Biochemist: The target is a DUF4292 domain-containing protein from Hymenobacter, possibly a single domain of it, and the binder is a 90-residue minibinder.

Target sequence: MRSLLWVAVVALTSACDQQPGGGSSVQQPARKPLYFDVKGFLDTQTALLTKRQAAVEKQVTMRDGQVETTRVVQVDWSKELQIFYQADINKPALRGTYEAQAGLTDASGAPLQVYRRRAGVDNIVDRLQATGGSAPNGIIEAVLTQDNPLFFSRKTLLLNYRNGLLTTYQVRGVQKLVLFDTIRYSATVRVL

Starting binder: NSEKDLKEAFEMLRKIFKILKNNIEEIQNFLPEDFKEVFKAYIDLFEIVEKIKDDPELLKKYKEENPEDVKALEELIKFLKNFMKKEKKQ

Structure prediction before any mutation:
């Protein structure tokens, strides 16, 4: 009972804060995303991995540089992938705020979609990079920066997929908060 | 003015701990297992700061019972004021 009440309050608050009447009052699924559809990809992966009851192997770098390897058999995929939703730039308020780079390819020659934040735009995603088209194999990479007088954070989010299914993902970054030591973190997760 | 400075220091600490708490909650699934103890210690400090900030009687009692902590807090205030002064000059 108490847990359901807290979840409902957080969801309602987040929905209100995220959509303050910014002109997308009617969310029609027929409208094409202007940028790579990170949210749609993550929604699909969450459903697929939950249905498969997929386990993971996590490799987390400890403070002494050693790698801690842990196997997690029961994964809450909506919570596990939640951080990657920060890479979604297809919000109505962000239309036209990212610049596409043309003519880019990966090492195998596959097209890459690269979007960079335009100057003066207030959003944490510096860059979003994704394999182009409806390719069954590919990557999604995002670089996020928060920089204010009290707090600096830069993190890189990486997703690899093969045959339409997430195979590995990484979260790595650095942060410095006033009064606290710099934290460097790196985790690589393999879907089993 | 000492009392006003101390109140400003508590407000600054509150902001810092709120940023810490939110950021840790965001990345905790990707942190080493041993970080859990550090995170708990930070949350406990945040709760103490919230108690003291909102209750003048507890603040007075804390000063009387913990003179070394008050000295350390005064040094922290100096550091924060100097840090904020440098950031404003950008």
């Amino acid at each position: 009972m108490r847990s359901l009440l807290w979840v409902a309050v957080v969801a309602l608050t987040s929905a209100c804060d995220q959509q303050p009447g910014g002109g997308s009052s009617v969310q029609q699924p027929a409208r094409k995303p202007l940028y790579f559809d990170v949210k749609g990809f993550l929604d699909t992966q969450t459903a697929l991995l939950t249905k498969r009851q997929a386990a993971v192997e996590k490799q987390v770098t400890m403070r002494d540089g050693q790698v801690e390897t842990t196997r997690v058999v029961q994964v809450d995929w909506s919570k596990e992938l939640q951080i990657f939703y920060q890479a979604d730039i297809n919000k109505p308020a962000l239309r036209g705020t990212y610049e596409a780079q043309a003519g880019l390819t990966d090492a195998s020659g596959a097209p890459l979609q690269v979007y960079r934040r335009r100057a003066g735009v207030d959003n944490i995603v510096d860059r979003l990079q994704a394999t182009g088209g409806s390719a069954p194999n590919g990557i999604i990479e995002a670089v996020l920066t928060q920089d204010n007088p009290l707090f600096f954070s830069r993190k890189t989010l990486l997703l690899n997929y093969r045959n339409g299914l997430l195979t590995t993902y990484q979260v790595r970054g650095v942060q410095k908060l006033v009064l606290f030591d710099t934290i460097r973190y790196s985790a690589t997760v393999r879907v089993l | 003015n000492s009392e006003k400075d101390l109140k400003e220091a508590f407000e600054m600490l509150r902001k810092i701990f709120k940023i810490l708490k939110n950021n840790i909650e965001e990345i905790q699934n990707f942190l080493p297992e041993d970080f859990k103890e550090v995170f708990k210690a930070y949350i406990d400090l945040f709760e103490i700061v919230e108690k003291i900030k909102d209750d003048p009687e507890l603040l007075k009692k804390y000063k009387e019972e913990n003179p070394e902590d008050v000295k350390a807090l005064e040094e922290l205030i100096k550091f924060l004021k100097n840090f904020m002064k440098k950031e404003k000059k950008q």

Where do they meet?

Structural biologist: Binder helices 1 and 4 lie against target residues around L150 and L177 to F180, with helix 2 alongside. The binder loop after helix 1 covers target strands and the helical residue I83. All structures and binding effects here are predictions, not measurements.

Biochemist: Each candidate is a substitution in the binder, compared with the parent, meaning the best design so far. Is F83Y predicted to be the better binder?

Structural biologist: No, it is predicted to be comparable. In helix 4, F83 rests against target P149, L150 and V178. The more polar tyrosine keeps only V178, and binder N23 loses its hydrogen bond to target Q175 as the pose shifts. The starting design remains the parent.

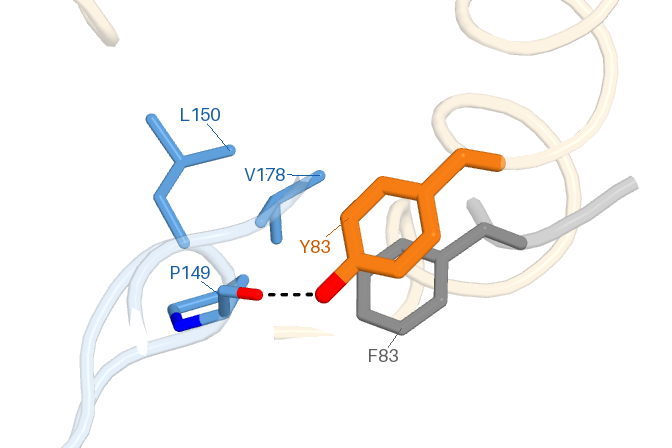
F83Y with target P149, L150 and V178, showing the old side chain in gray, the new one in orange and target residues in blue. Throughout, dashed lines are the polar contacts of just the one model drawn; some don't hold up in repeat predictions, and the text doesn't count them.

Biochemist: Does N29Y reduce binding?

Structural biologist: No, predicted binding holds. This loop residue hydrogen-bonds to target K58 through its backbone, which tyrosine can do too. The ring adds contact with target K79 in a shifted pose, without an evident benefit.

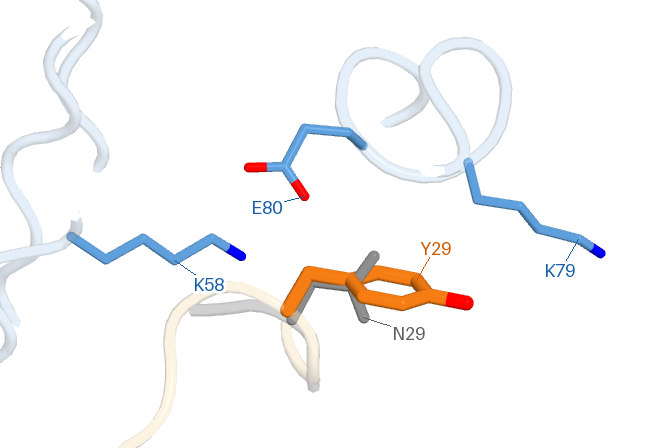
N29Y with target K58, K79 and E80.

Biochemist: Should E33A be avoided?

Structural biologist: Not necessarily; it is predicted to be neutral. The pose moves, but glutamate and alanine alike only graze target E68 from helix 2, so there is probably little to lose.

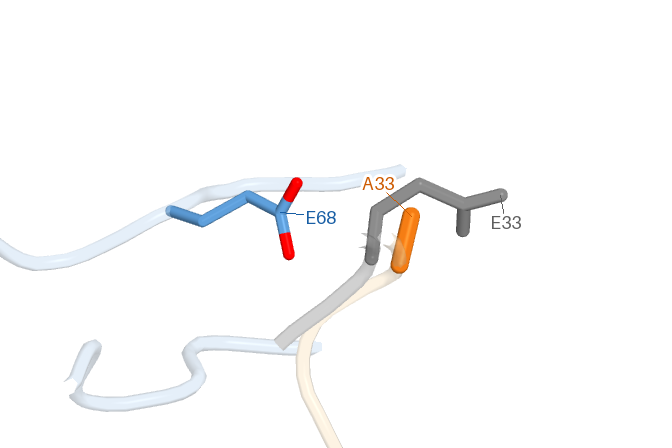
E33A with target E68.

Biochemist: Is F30L worth pursuing?

Structural biologist: No, it is predicted to bind far worse. From the binder loop, F30 nestles among target I83, Y169, V171, A187 and V189. The leucine candidate cannot be placed reliably. I infer that this hydrophobic pocket needs a broad ring, and that a smaller nonpolar group is not enough.

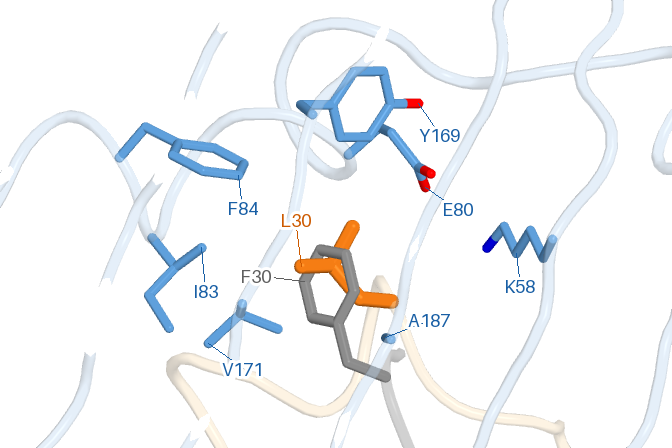
F30L with target residues including I83, Y169, V171 and A187.

Biochemist: How would you describe the impact of N23L?

Structural biologist: Most likely negligible, by prediction. In helix 1, N23 hydrogen-bonds to target Q175, whereas leucine only brushes Q175 and F151. The pose shifts and binder F79 leaves target L179. The hydrogen bond seems dispensable in this parent.

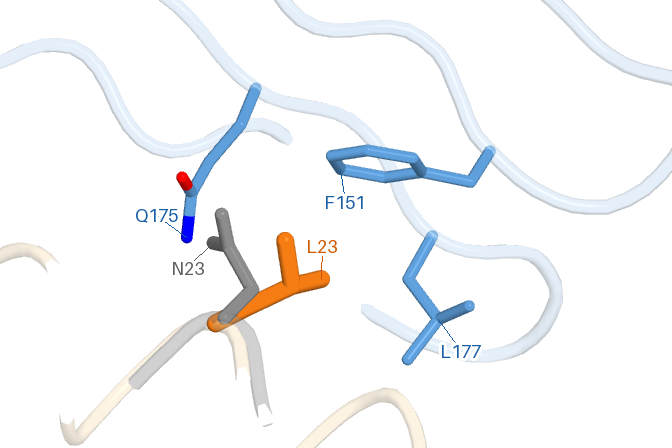
N23L with target F151, Q175 and L177.

Biochemist: What should L13I do to complex formation?

Structural biologist: It is predicted to leave it unaffected. L13, in helix 1, hardly reaches target L179, and isoleucine makes no lasting contact. It is a conservative change at the margin of the interface.

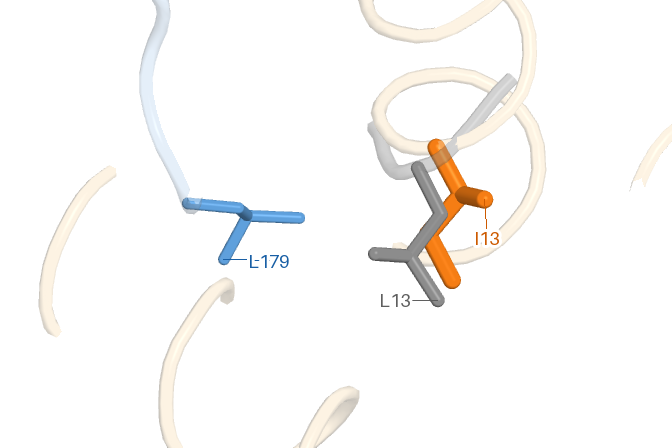
L13I with target L179.

Biochemist: Is the L20W candidate predicted to bind better?

Structural biologist: No, it is predicted to be comparable. L20 in helix 1 lies against target L177 and F180, while tryptophan finds no consistent partner. In the altered pose, binder I19 also loses target L150, and binder F83 loses target P149. The contacts don't explain why these losses are tolerated.

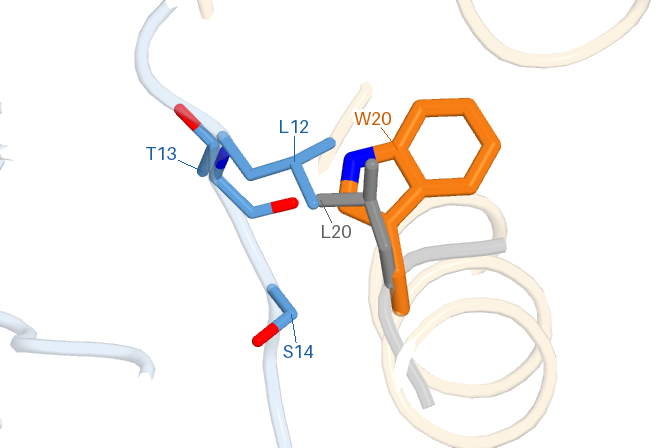
L20W with target L12, T13 and S14, the old binder overlaid on the new pose.

Biochemist: Does Y42W reduce binding?

Structural biologist: No, it greatly increases predicted binding, and this candidate becomes the parent. Both rings meet target F180 from helix 2, but tryptophan's larger surface may cover it better. The pose also shifts, breaking the salt bridge from binder E26 to target K155 and taking binder F83 and E87 off target P149, so those contacts appear inessential.

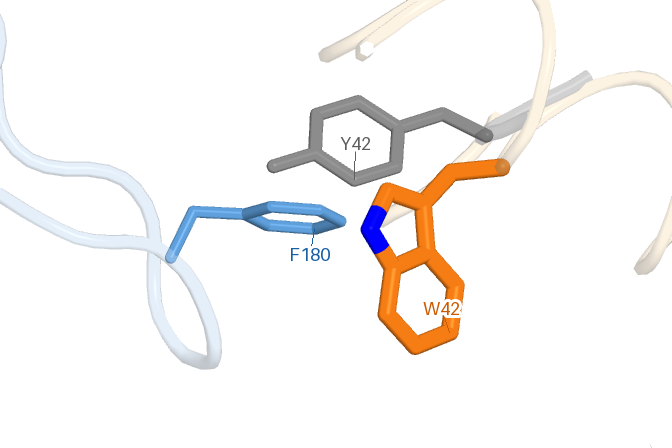
Y42W with target F180.

Biochemist: Should F30N be avoided?

Structural biologist: Yes, predicted binding drops sharply, and no dependable pose emerges. A small polar amide replaces the ring seated among target I83, Y169, V171, A187 and V189. As with leucine, the pocket is probably underfilled, and burying an amide there would add a cost.

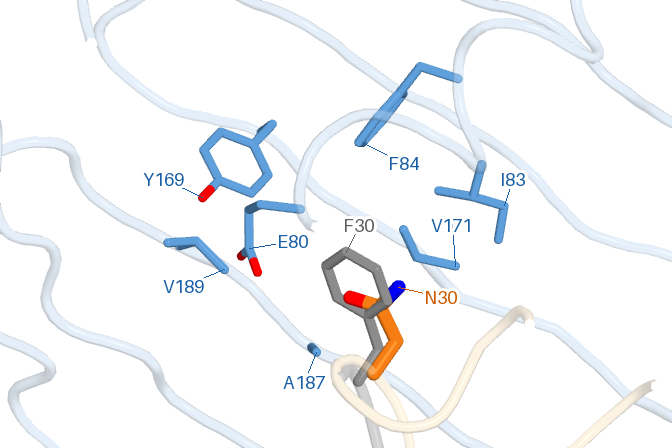
F30N overlaid on the parent's pose, with target residues including I83, Y169, V171, A187 and V189.

Biochemist: Is E26K worth pursuing?

Structural biologist: No, it is expected to bind worse. E26 in helix 1 hydrogen-bonds to target Q86, while lysine only skims Q86 and I83. Binder I16 also loses target F180. The missing bond may be responsible, as may placing a positive charge near target K155.

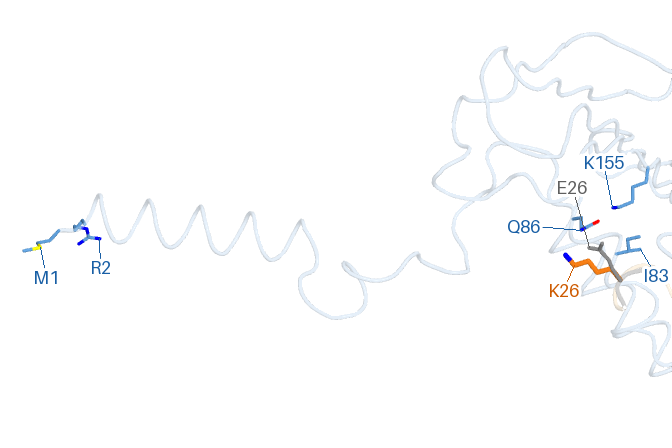
E26K with target residues including I83, Q86 and K155.

Biochemist: What is the impact of N23K on binding?

Structural biologist: Negative, the prediction says. In this parent, N23 touches target F151 and hydrogen-bonds to Q175. Lysine keeps F151 but bonds to target Q146 instead. The binder moves, its E87 regaining target P149 and its I16 losing target V178. Since leucine is tolerated in the earlier parent, I suspect lysine's charge or length more than the loss of the Q175 bond.

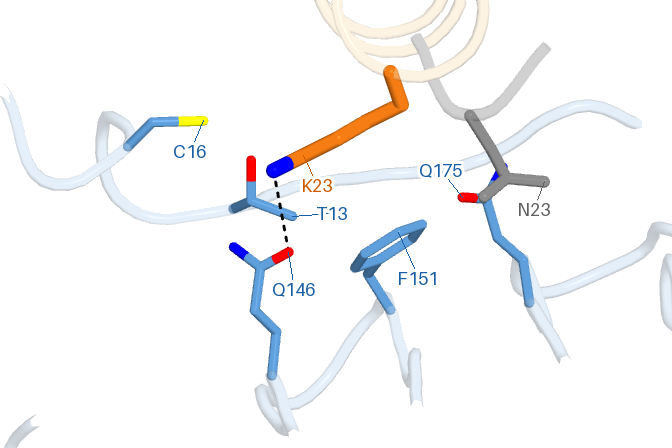
N23K with target residues including Q146, F151 and Q175.

Biochemist: Predict the outcome of L31N on complex formation.

Structural biologist: It is predicted to be strongly disfavoured. L31 in the loop leans on target Y185, and with asparagine the binder has no trustworthy placement. A nonpolar side chain against that aromatic ring probably helps seat the loop.

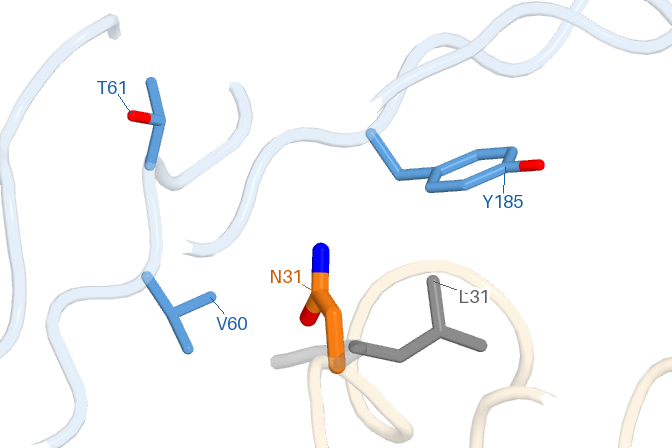
L31N with target V60, T61 and Y185.

Biochemist: Is L80F predicted to be the better binder?

Structural biologist: No, it is predicted to be much worse. L80 in helix 4 contacts target L179, and phenylalanine reaches V178 too. The shifted pose restores the binder's salt bridge to target K155 and its contacts with target P149, but binder I16 loses V178 and binder F79 loses L179. The bulkier ring may disturb its neighbours' fit, so added contacts need not mean improvement.

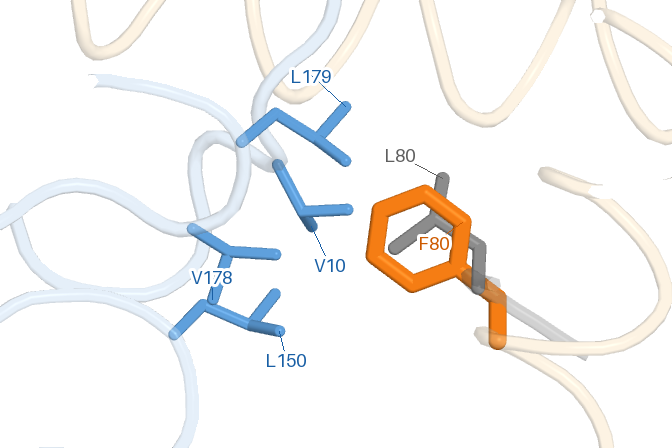
L80F with target V10, L150, V178 and L179, the old binder overlaid on the new pose.

Biochemist: Does F39L reduce binding?

Structural biologist: Yes, it reduces predicted binding greatly. In the parent, F39 in helix 2 sits against target I183; leucine meets target V9 instead as the pose changes. Binder F17 loses target F180, although binder K15 gains target L150 and the salt bridge to target K155 returns. Leucine may be too small to hold helix 2 against I183.

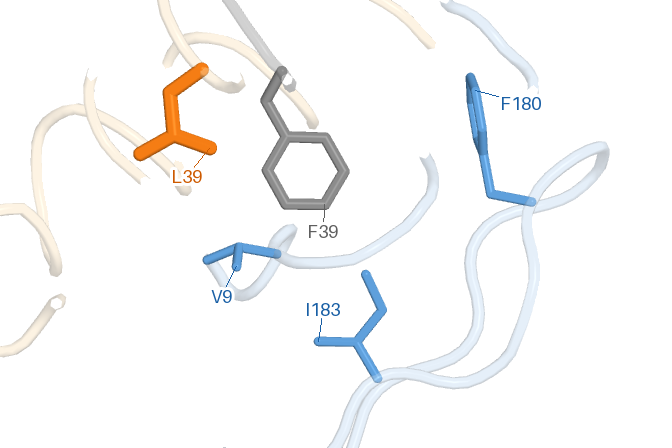
F39L with target V9, F180 and I183.

Biochemist: Should F17R be avoided?

Structural biologist: Yes, modelled binding drops. F17 in helix 1 presses against target F180, while arginine has no stable contact. The binder shifts, its I16 also losing F180 while its K15 gains target L150. A flexible, charged side chain seems a poor replacement in the nonpolar cluster around F180.

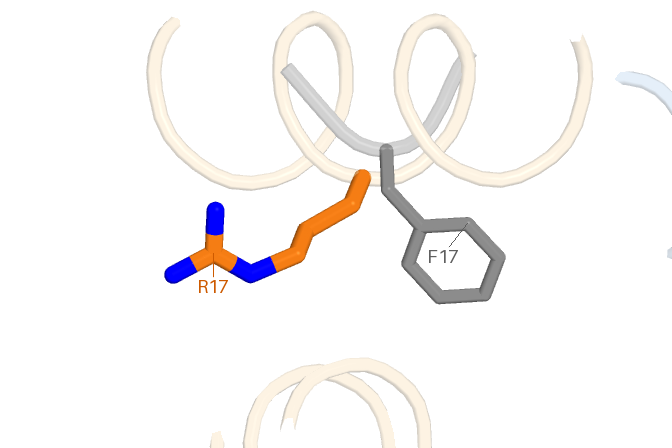
F17R with the old binder overlaid on the new pose and no target residue near enough to draw.

Biochemist: Is F39W worth pursuing?

Structural biologist: No, it is predicted to bind far worse. Tryptophan gives up target I183 and finds no steady replacement. In the new pose, binder N23 loses its bond to target Q175 and binder F35 leaves target R63, though the salt bridge to target K155 reappears. With both smaller and larger residues faring badly, this position seems to need phenylalanine's particular shape.

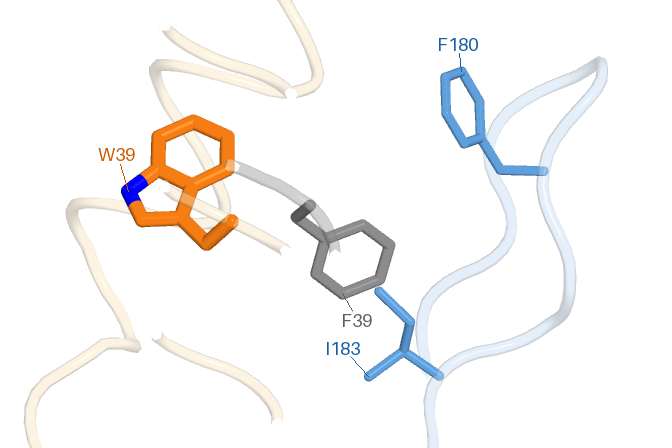
F39W with target F180 and I183.

Biochemist: How would you describe the impact of F30L on the parent carrying Y42W?

Structural biologist: Strongly negative, by prediction. Replacing the ring in the pocket around target Y169 and V171 again leaves no reliable pose. Binder W42 apparently cannot compensate for losing that anchor.

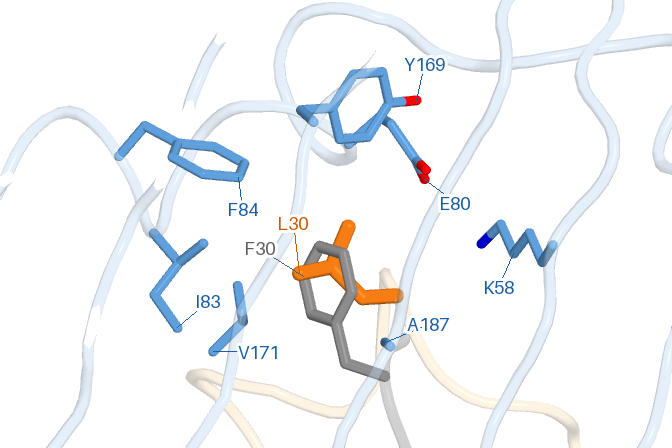
F30L in the Y42W parent, with target residues including I83, Y169, V171 and A187.

Biochemist: What should L76M do to complex formation?

Structural biologist: It is predicted to favour it, and this candidate becomes the parent. L76 in helix 4 touches target L179; methionine keeps that contact and extends to F180. Its longer, unbranched chain can plausibly reach across the target loop without crowding it.

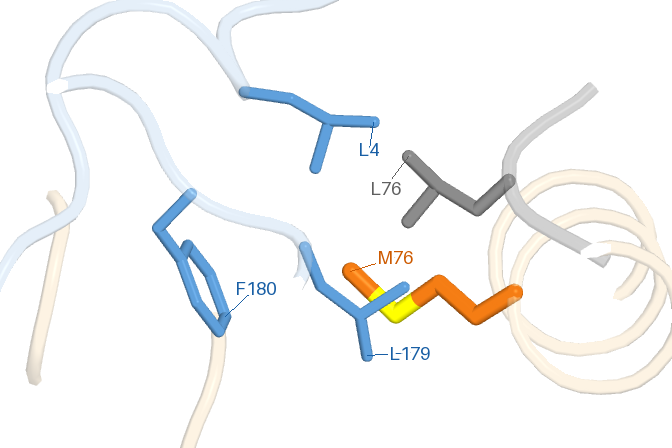
L76M with target L4, L179 and F180.

Biochemist: Which design is best overall?

Structural biologist: The one carrying Y42W and L76M. It is predicted to bind far better than the starting design, with a confidently modelled interface.

Its sequence is: NSEKDLKEAFEMLRKIFKILKNNIEEIQNFLPEDFKEVFKAWIDLFEIVEKIKDDPELLKKYKEENPEDVKALEEMIKFLKNFMKKEKKQ

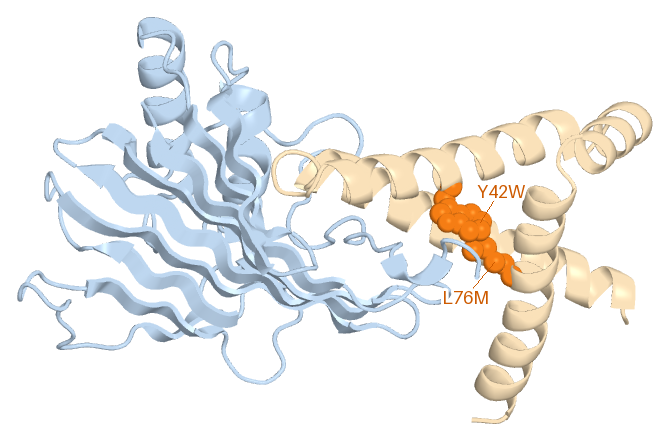
The whole final complex, with the target pale blue, the binder pale orange and the side chains changed by Y42W and L76M as orange spheres.

Biochemist: So what does this target want from a binder?

Structural biologist: The predictions favour well-fitted hydrophobic side chains in two regions. In the binder loop, they favour phenylalanine at 30 for the pocket around target Y169 and V171, and leucine at 31 against target Y185. Around target L179 and F180, they favour binder F17, W42, M76 and L80, with binder F39 on nearby target I183. Among polar positions, they prefer binder E26, bonded to target Q86, over lysine.

They argue against shrinking binder position 30, putting polar residues at 17, 30 or 31, using lysine at 23 or 26, resizing 39 in either direction, or enlarging 80 to phenylalanine. The substitutions at 13, 20, 29, 33 and 83 make little predicted difference. Both predicted gains come from larger or longer hydrophobic side chains that meet target F180.